User: A tyrosine on a strand, with a phenylalanine on the adjoining loop, marks this site on the 10 kDa chaperonin 2 of Arabidopsis thaliana chloroplasts.

The target sequence: IKAISTKWEPTKVVPQADRVLVRLEDLPIKSSGGVLLPKAAVKFERYLTGEIISVGSEVGQQVGPGKRVLFSDVSAYEVDLGTDARHCFCKESDLLALVE

The starting minibinder, 67 residues long: SSSEEDRRELEAILEEFLEIRENIREAIRIARRAGASSRVIRRIERNLRRVNRVIREIRELIRRLAQ

Backbone model:
């Protein structure tokens, strides 16, 4: 039995409902990139930028693949798609701005 | 050594919050450049004020350990 490394095609990953899949940009500051914080700090949202890869069926049409966004990480979670890039899901409601 | 260990732990936590503060400041700059609404800007600024309060509290704790 051979072991097969699973790699997901990000554009074929369909987020649930009101969520989007975002390819994260490189983070300029260490703590914004995933350093575990003390329990008291868990409630402080951080902000990330990235490119939207795919959107769920309930996401509005102003937000779609290819758009670069600033978003809050309050409800975001990272997913490993087996690529070199980092990806996360977040809610459309946590998208704060379309950026250039 | 125990007091020194406590101080080192607090200083590490402080550094993490200072990095969070820098992330928030950068987010404000990005949001303003992108033309984000005042509601969005105020949301981010509220977070900044909360983080600044935590930073002050941690610095006070470090200061108390020096006494």
């Amino acid at each position: 039995i051979k072991a097969i490394s699973t790699k997901w095609e990000p554009t074929k990953v369909v987020p649930q409902a009101d969520r989007v899949l975002v390819r994260l940009e490189d983070l300029p500051i260490k703590s914004s990139g995933g350093v575990l914080l003390p329990k008291a700090a868990v409630k402080f949202e951080r902000y990330l930028t990235g490119e939207i890869i795919s959107v769920g069926s309930e996401v509005g049409q102003q937000v779609g693949p290819g758009k670069r966004v600033l978003f809050s990480d309050v409800s975001a979670y990272e997913v490993d798609l087996g690529t070199d890039a980092r990806h996360c899901f977040c809610k459309e409601s946590d998208l704060l701005a379309l950026v250039e | 050594s125990s007091s020194e260990e406590d101080r080192r732990e607090l200083e590490a936590i402080l550094e993490e919050f200072l990095e969070i503060r820098e992330n928030i400041r950068e987010a404000i700059r990005i949001a303003r450049r992108a033309g984000a609404s005042s509601r969005v800007i105020r949301r981010i600024e509220r977070n900044l004020r909360r983080v600044n309060r935590v930073i002050r509290e941690i610095r006070e704790l470090i200061r108390r350990l020096a006494q």

How do they meet?

Advisor: All structures and binding effects here are computed, and none is measured. Two binder helices flank target Y47 and F44. Binder I24, A27 and I44 lie against the tyrosine, while F17, R50, V51 and V54 surround the phenylalanine. Each candidate is compared with the baseline, the best design so far.

User: What happens with N23K and R43A?

Advisor: Predicted binding is far weaker. In helix 1, binder N23 hydrogen-bonds to the backbone of target Y47, and in helix 2, R43 forms salt bridges with target E45 and D94. Alanine cannot pair with those acids, and lysine brings positive charge near target R46. Either could matter, but the candidate has no reliable pose to inspect.

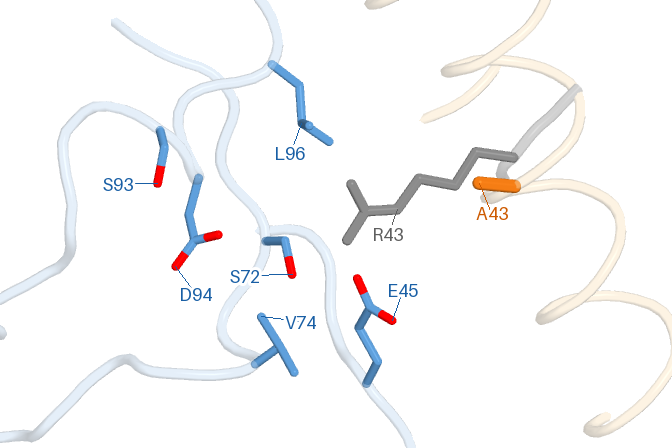
R43A near target E45, D94 and L96, with the old side chain gray, the new one orange and target residues blue. The close-ups each come from a single predicted structure, whose polar contacts are dashed; only those that persist from model to model count as bonds in the text.

User: And E22Y with N23D?

Advisor: This candidate is inferior by the score. Binder D23 gains a salt bridge with target R46 but gives up the backbone bond to Y47, possibly because aspartate lacks asparagine's donor group. Binder Y22 finds no lasting partner, and helix 2 loses contacts with target D94 and L96.

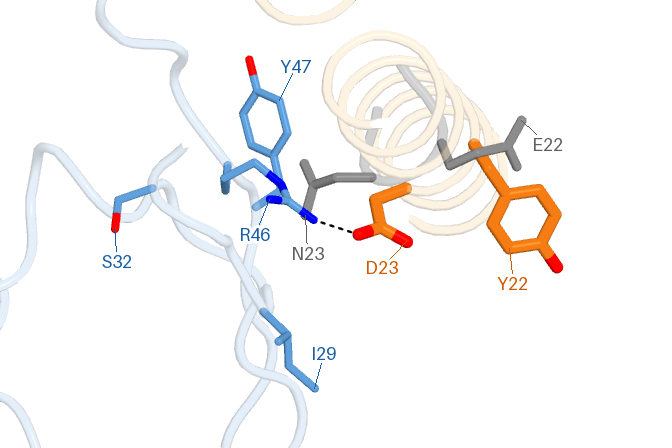
N23D and E22Y beside target I29, R46 and Y47.

User: What about N23Y and V51Y?

Advisor: The predicted effect is negative. Binder Y23 bonds to the backbone of target P28 instead of Y47, while Y51 rests on target F44 as valine does. The displaced bond or the added bulk may be responsible.

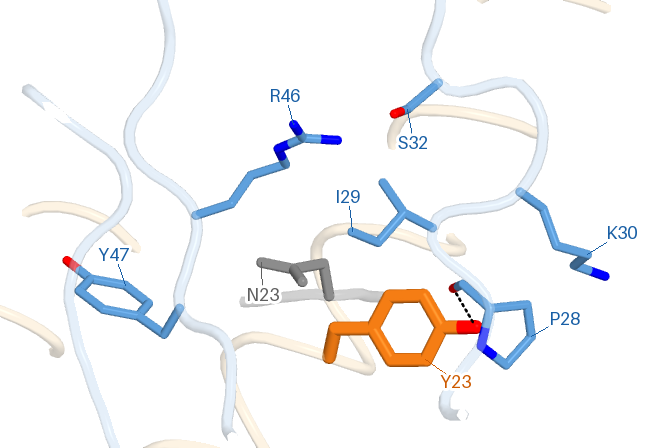
N23Y among target P28, R46 and Y47.

User: How does N23D fare alongside A27M?

Advisor: It is far inferior by the score, and its placement is uncertain. Binder A27 sits against target Y47, where methionine may not fit. The larger drop than with the other N23D candidate suggests this, though the accompanying substitutions differ.

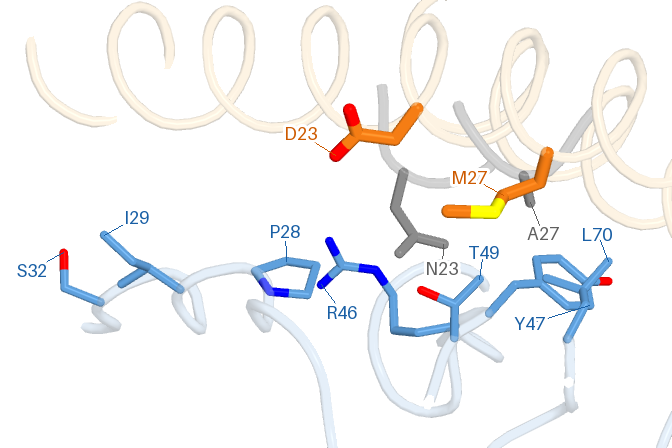
A27M and N23D near target R46, Y47 and L70.

User: What do E16G and I44A do?

Advisor: They make predicted binding much weaker, leaving no trustworthy pose. Binder I44 covers target Y47 and L96, which alanine is probably too short to do. Binder E16 only grazes the target, but glycine there could destabilize helix 1.

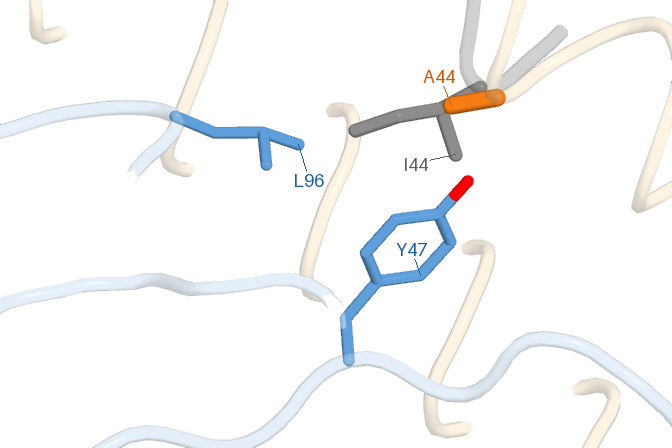
I44A beside target Y47 and L96.

User: And A27E with V51I?

Advisor: The predicted effect is strongly negative, with no dependable binding arrangement. Glutamate puts bulk and charge where binder A27 meets target Y47, and isoleucine enlarges a side chain touching target F44. Both replacements for A27 accompany large losses, hinting at a tight space.

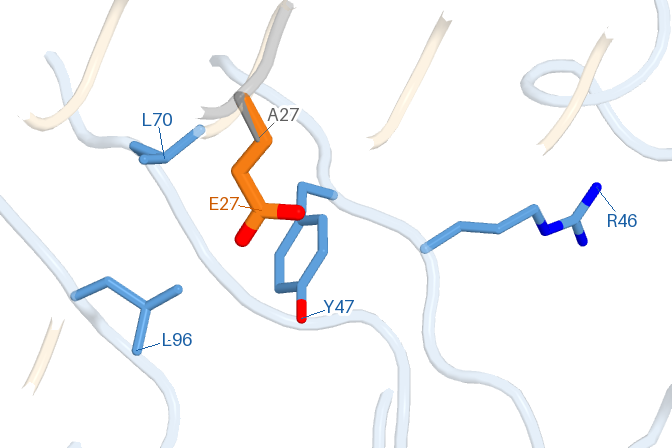
A27E, laid onto the earlier design's pose, near target Y47, L70 and L96.

User: What comes of F17Y and N47D?

Advisor: Predicted binding is stronger, and this becomes the baseline. Binder Y17 keeps the ring contact with target F44, and its added hydroxyl suits a new hydrogen bond to the backbone of target V42. Binder D47 still bonds to target Y47, but loses the backbone bond to target E45 and sits near its like charge. Elsewhere, binder N23 shifts its packing from target R46 to Y47, and R43 loses target D94. Y17 looks the likelier contributor, though neither substitution appears alone.

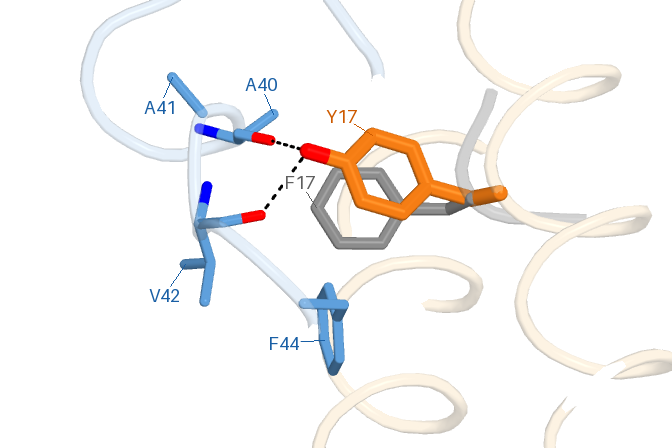
F17Y beside target A41, V42 and F44.

User: On that baseline, what about N23Q and A31V?

Advisor: The candidate is much inferior by the score and has no well-defined pose. Glutamine keeps the amide of binder N23 but lengthens its reach, perhaps spoiling the bond to the target Y47 backbone. Valine adds branching, which helices tend to disfavor, where binder A31 just brushes target L70.

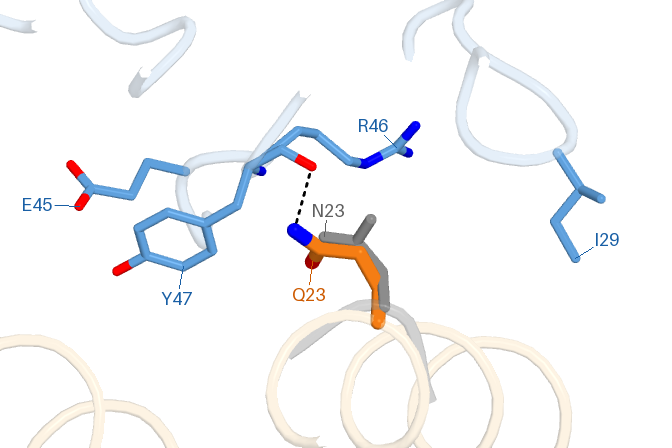
N23Q near target E45, R46 and Y47.

User: And D47E with R50Y?

Advisor: Predicted binding is far weaker, again without a credible pose. Lengthening binder D47 could disturb its bond to target Y47 or push its charge toward target E45. Tyrosine also replaces the flexible, positive R50 that lies along target F44.

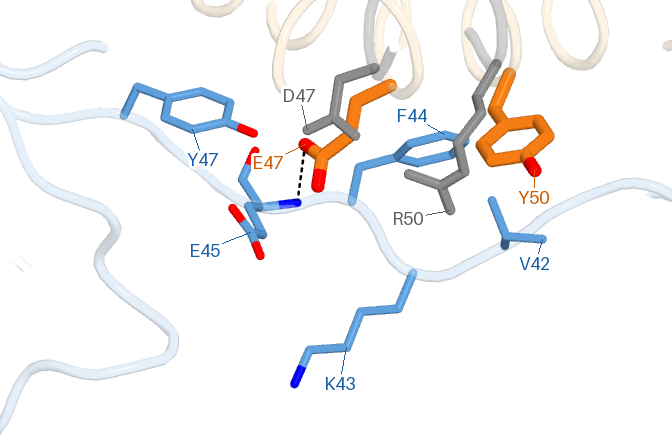
D47E and R50Y near target K43, F44, E45 and Y47.

User: How do I13M and E26R compare?

Advisor: They are superior by the score, so both carry forward. Binder E26 has no regular contact, whereas R26 forms a salt bridge with target D26. Binder M13 keeps isoleucine's contact with target L37 but drops V35. The charge reversal is the more plausible explanation, although the pair is not separated.

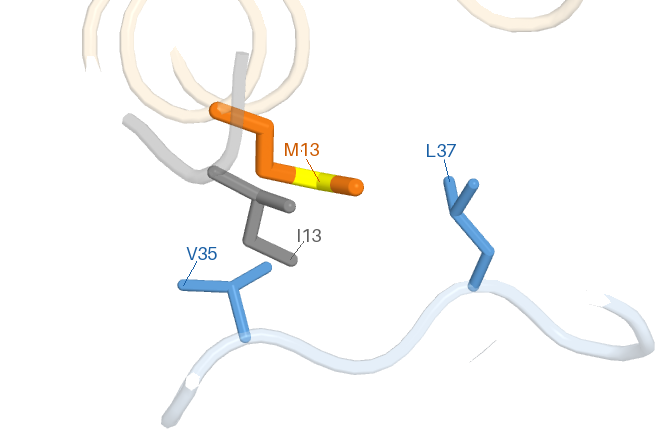
I13M beside target V35 and L37.

User: What about I24L and V51N?

Advisor: The predicted effect is strongly negative. Binder L24 still touches target Y47, and N51 still touches target F44. However, binder Y17 and R50 lose their bonds to the backbone of target V42 and K43, and binder V54 leaves V42. New contacts with target T49 and Y47 do not compensate. A reshaped side chain at 24 or a polar one at 51 may unsettle the fit against this loop.

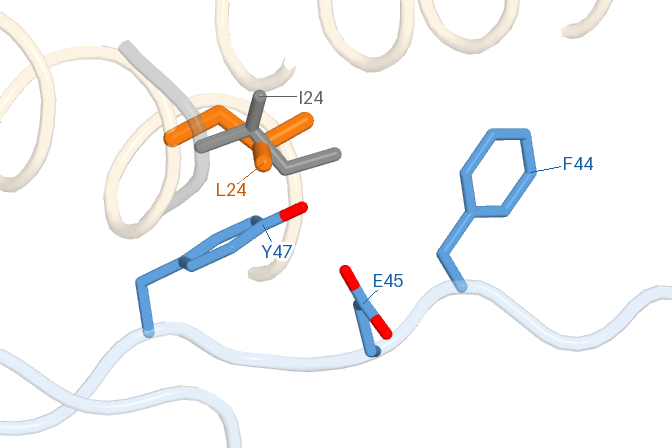
I24L near target F44, E45 and Y47.

User: And M13F with R50K?

Advisor: Predicted binding is about unchanged, and the baseline stays. Binder F13 lies on target V35 instead of L37, trading one hydrophobic contact for another. Binder K50 stays on target F44 without arginine's bond to the K43 backbone, so that bond seems dispensable, unless the substitutions offset each other.

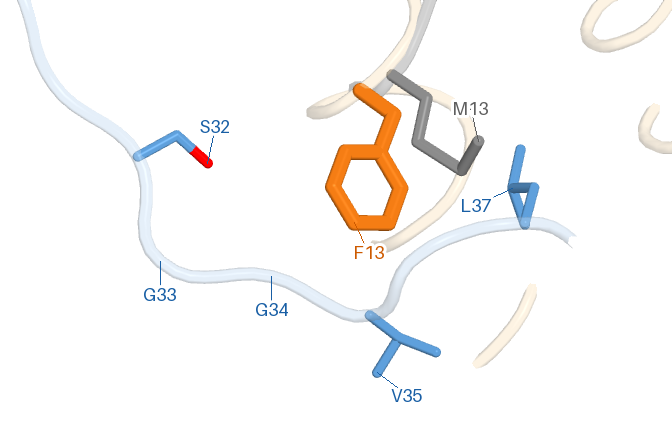
M13F near target G34, V35 and L37.

User: What happens with N23F and V40W?

Advisor: This pair is far inferior by the score, and no convincing pose emerges. Phenylalanine's side chain cannot make the bond from binder N23 to the target Y47 backbone. Tryptophan may also be too large where binder V40 meets target L96.

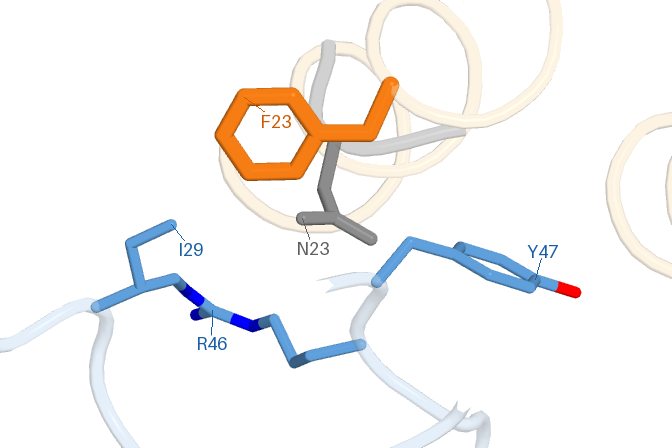
N23F near target I29, R46 and Y47.

User: How about E16Y and R33G?

Advisor: The predicted effect is positive, making this the baseline. Binder E16 hardly reaches target S32, but Y16 rests on target L37 and hydrogen-bonds to R46, a combination suited to a ring with a hydroxyl. Binder I20 gains contact with target R46, while M13 leaves L37. Binder position 33 has no consistent contact before or after, so the tyrosine probably explains the gain.

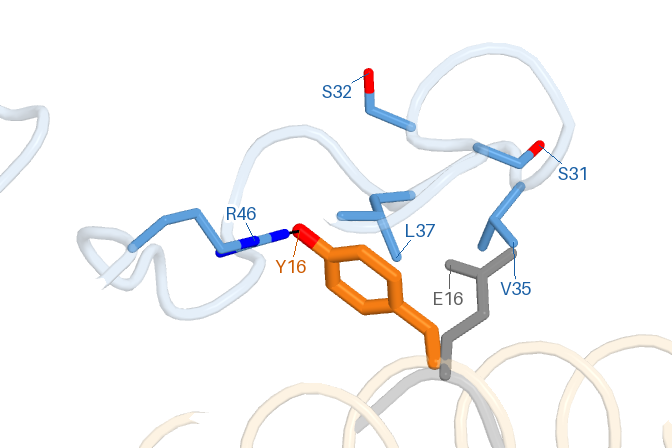
E16Y among target V35, L37 and R46.

User: And E15R with E22A?

Advisor: The score is essentially level, so neither is kept. Neither helix 1 position engages the target steadily, before or after, which may be why changing their charge matters little.

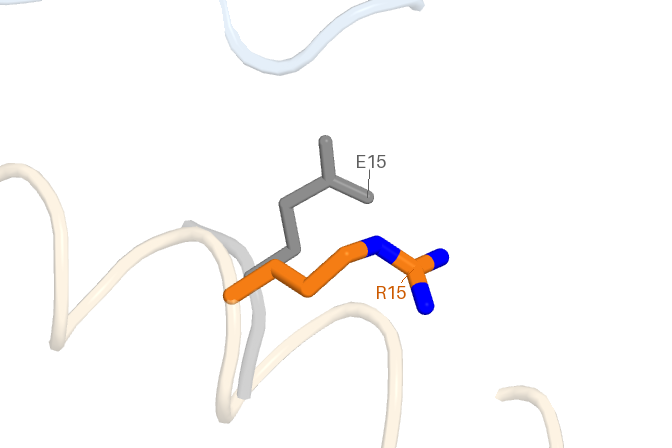
E15R, with no target residue close enough to draw.

User: What about E15R with I20K?

Advisor: The predicted effect is roughly neutral, and the baseline stands. Binder R15 again has no partner. Binder K20 keeps isoleucine's contact with target F44, presumably through its carbon chain, but loses R46, which binder N23 now touches.

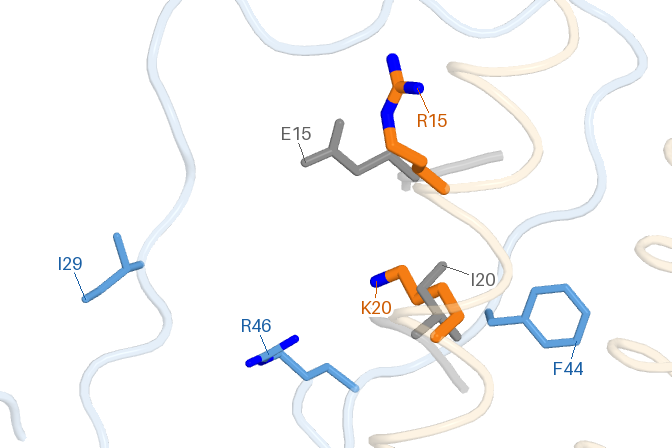
I20K and E15R, with target I29, F44 and R46.

User: Which design is best overall?

Advisor: The one carrying I13M, E16Y, F17Y, E26R, R33G and N47D. Its predicted binding is far stronger than the start's, and its interface is modelled with confidence.

Its sequence: SSSEEDRRELEAMLEYYLEIRENIRRAIRIARGAGASSRVIRRIERDLRRVNRVIREIRELIRRLAQ

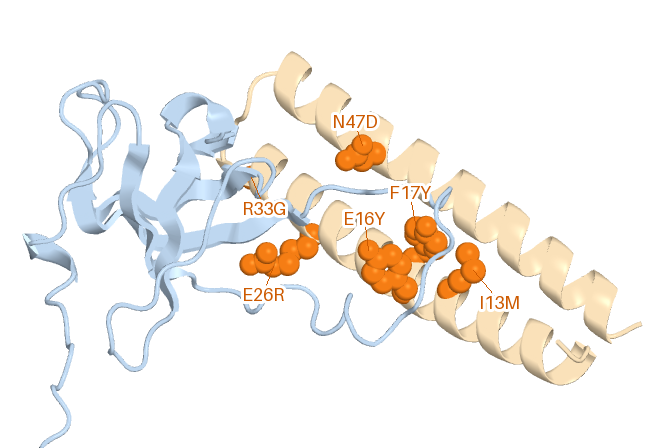
The whole final complex, with the target pale blue, the binder pale orange and side chains that differ from the start as orange spheres.

User: So what does this target want from a binder?

Advisor: The predictions favor close packing around target Y47 and F44, with hydrogen bonds alongside. At Y47, they favor a small binder A27, hydrophobic I24 and I44, N23 bonding to the backbone, and a short acceptor such as D47. At the F44 loop, they favor binder Y17 and compact hydrophobic V51 and V54, with arginine or lysine at 50.

Around the edges, binder Y16 spans target L37 and R46, and I30 covers target L70 and V99. Binder R26 and R43 answer the negative charges of target D26 and E45. Binder positions 13, 15, 20 and 22 appear more tolerant.

Since substitutions come in pairs, individual roles remain inferences. With that caveat, the predictions argue against replacing binder N23, enlarging A27 or V40, trimming R43 or I44, or putting a polar side chain at 51.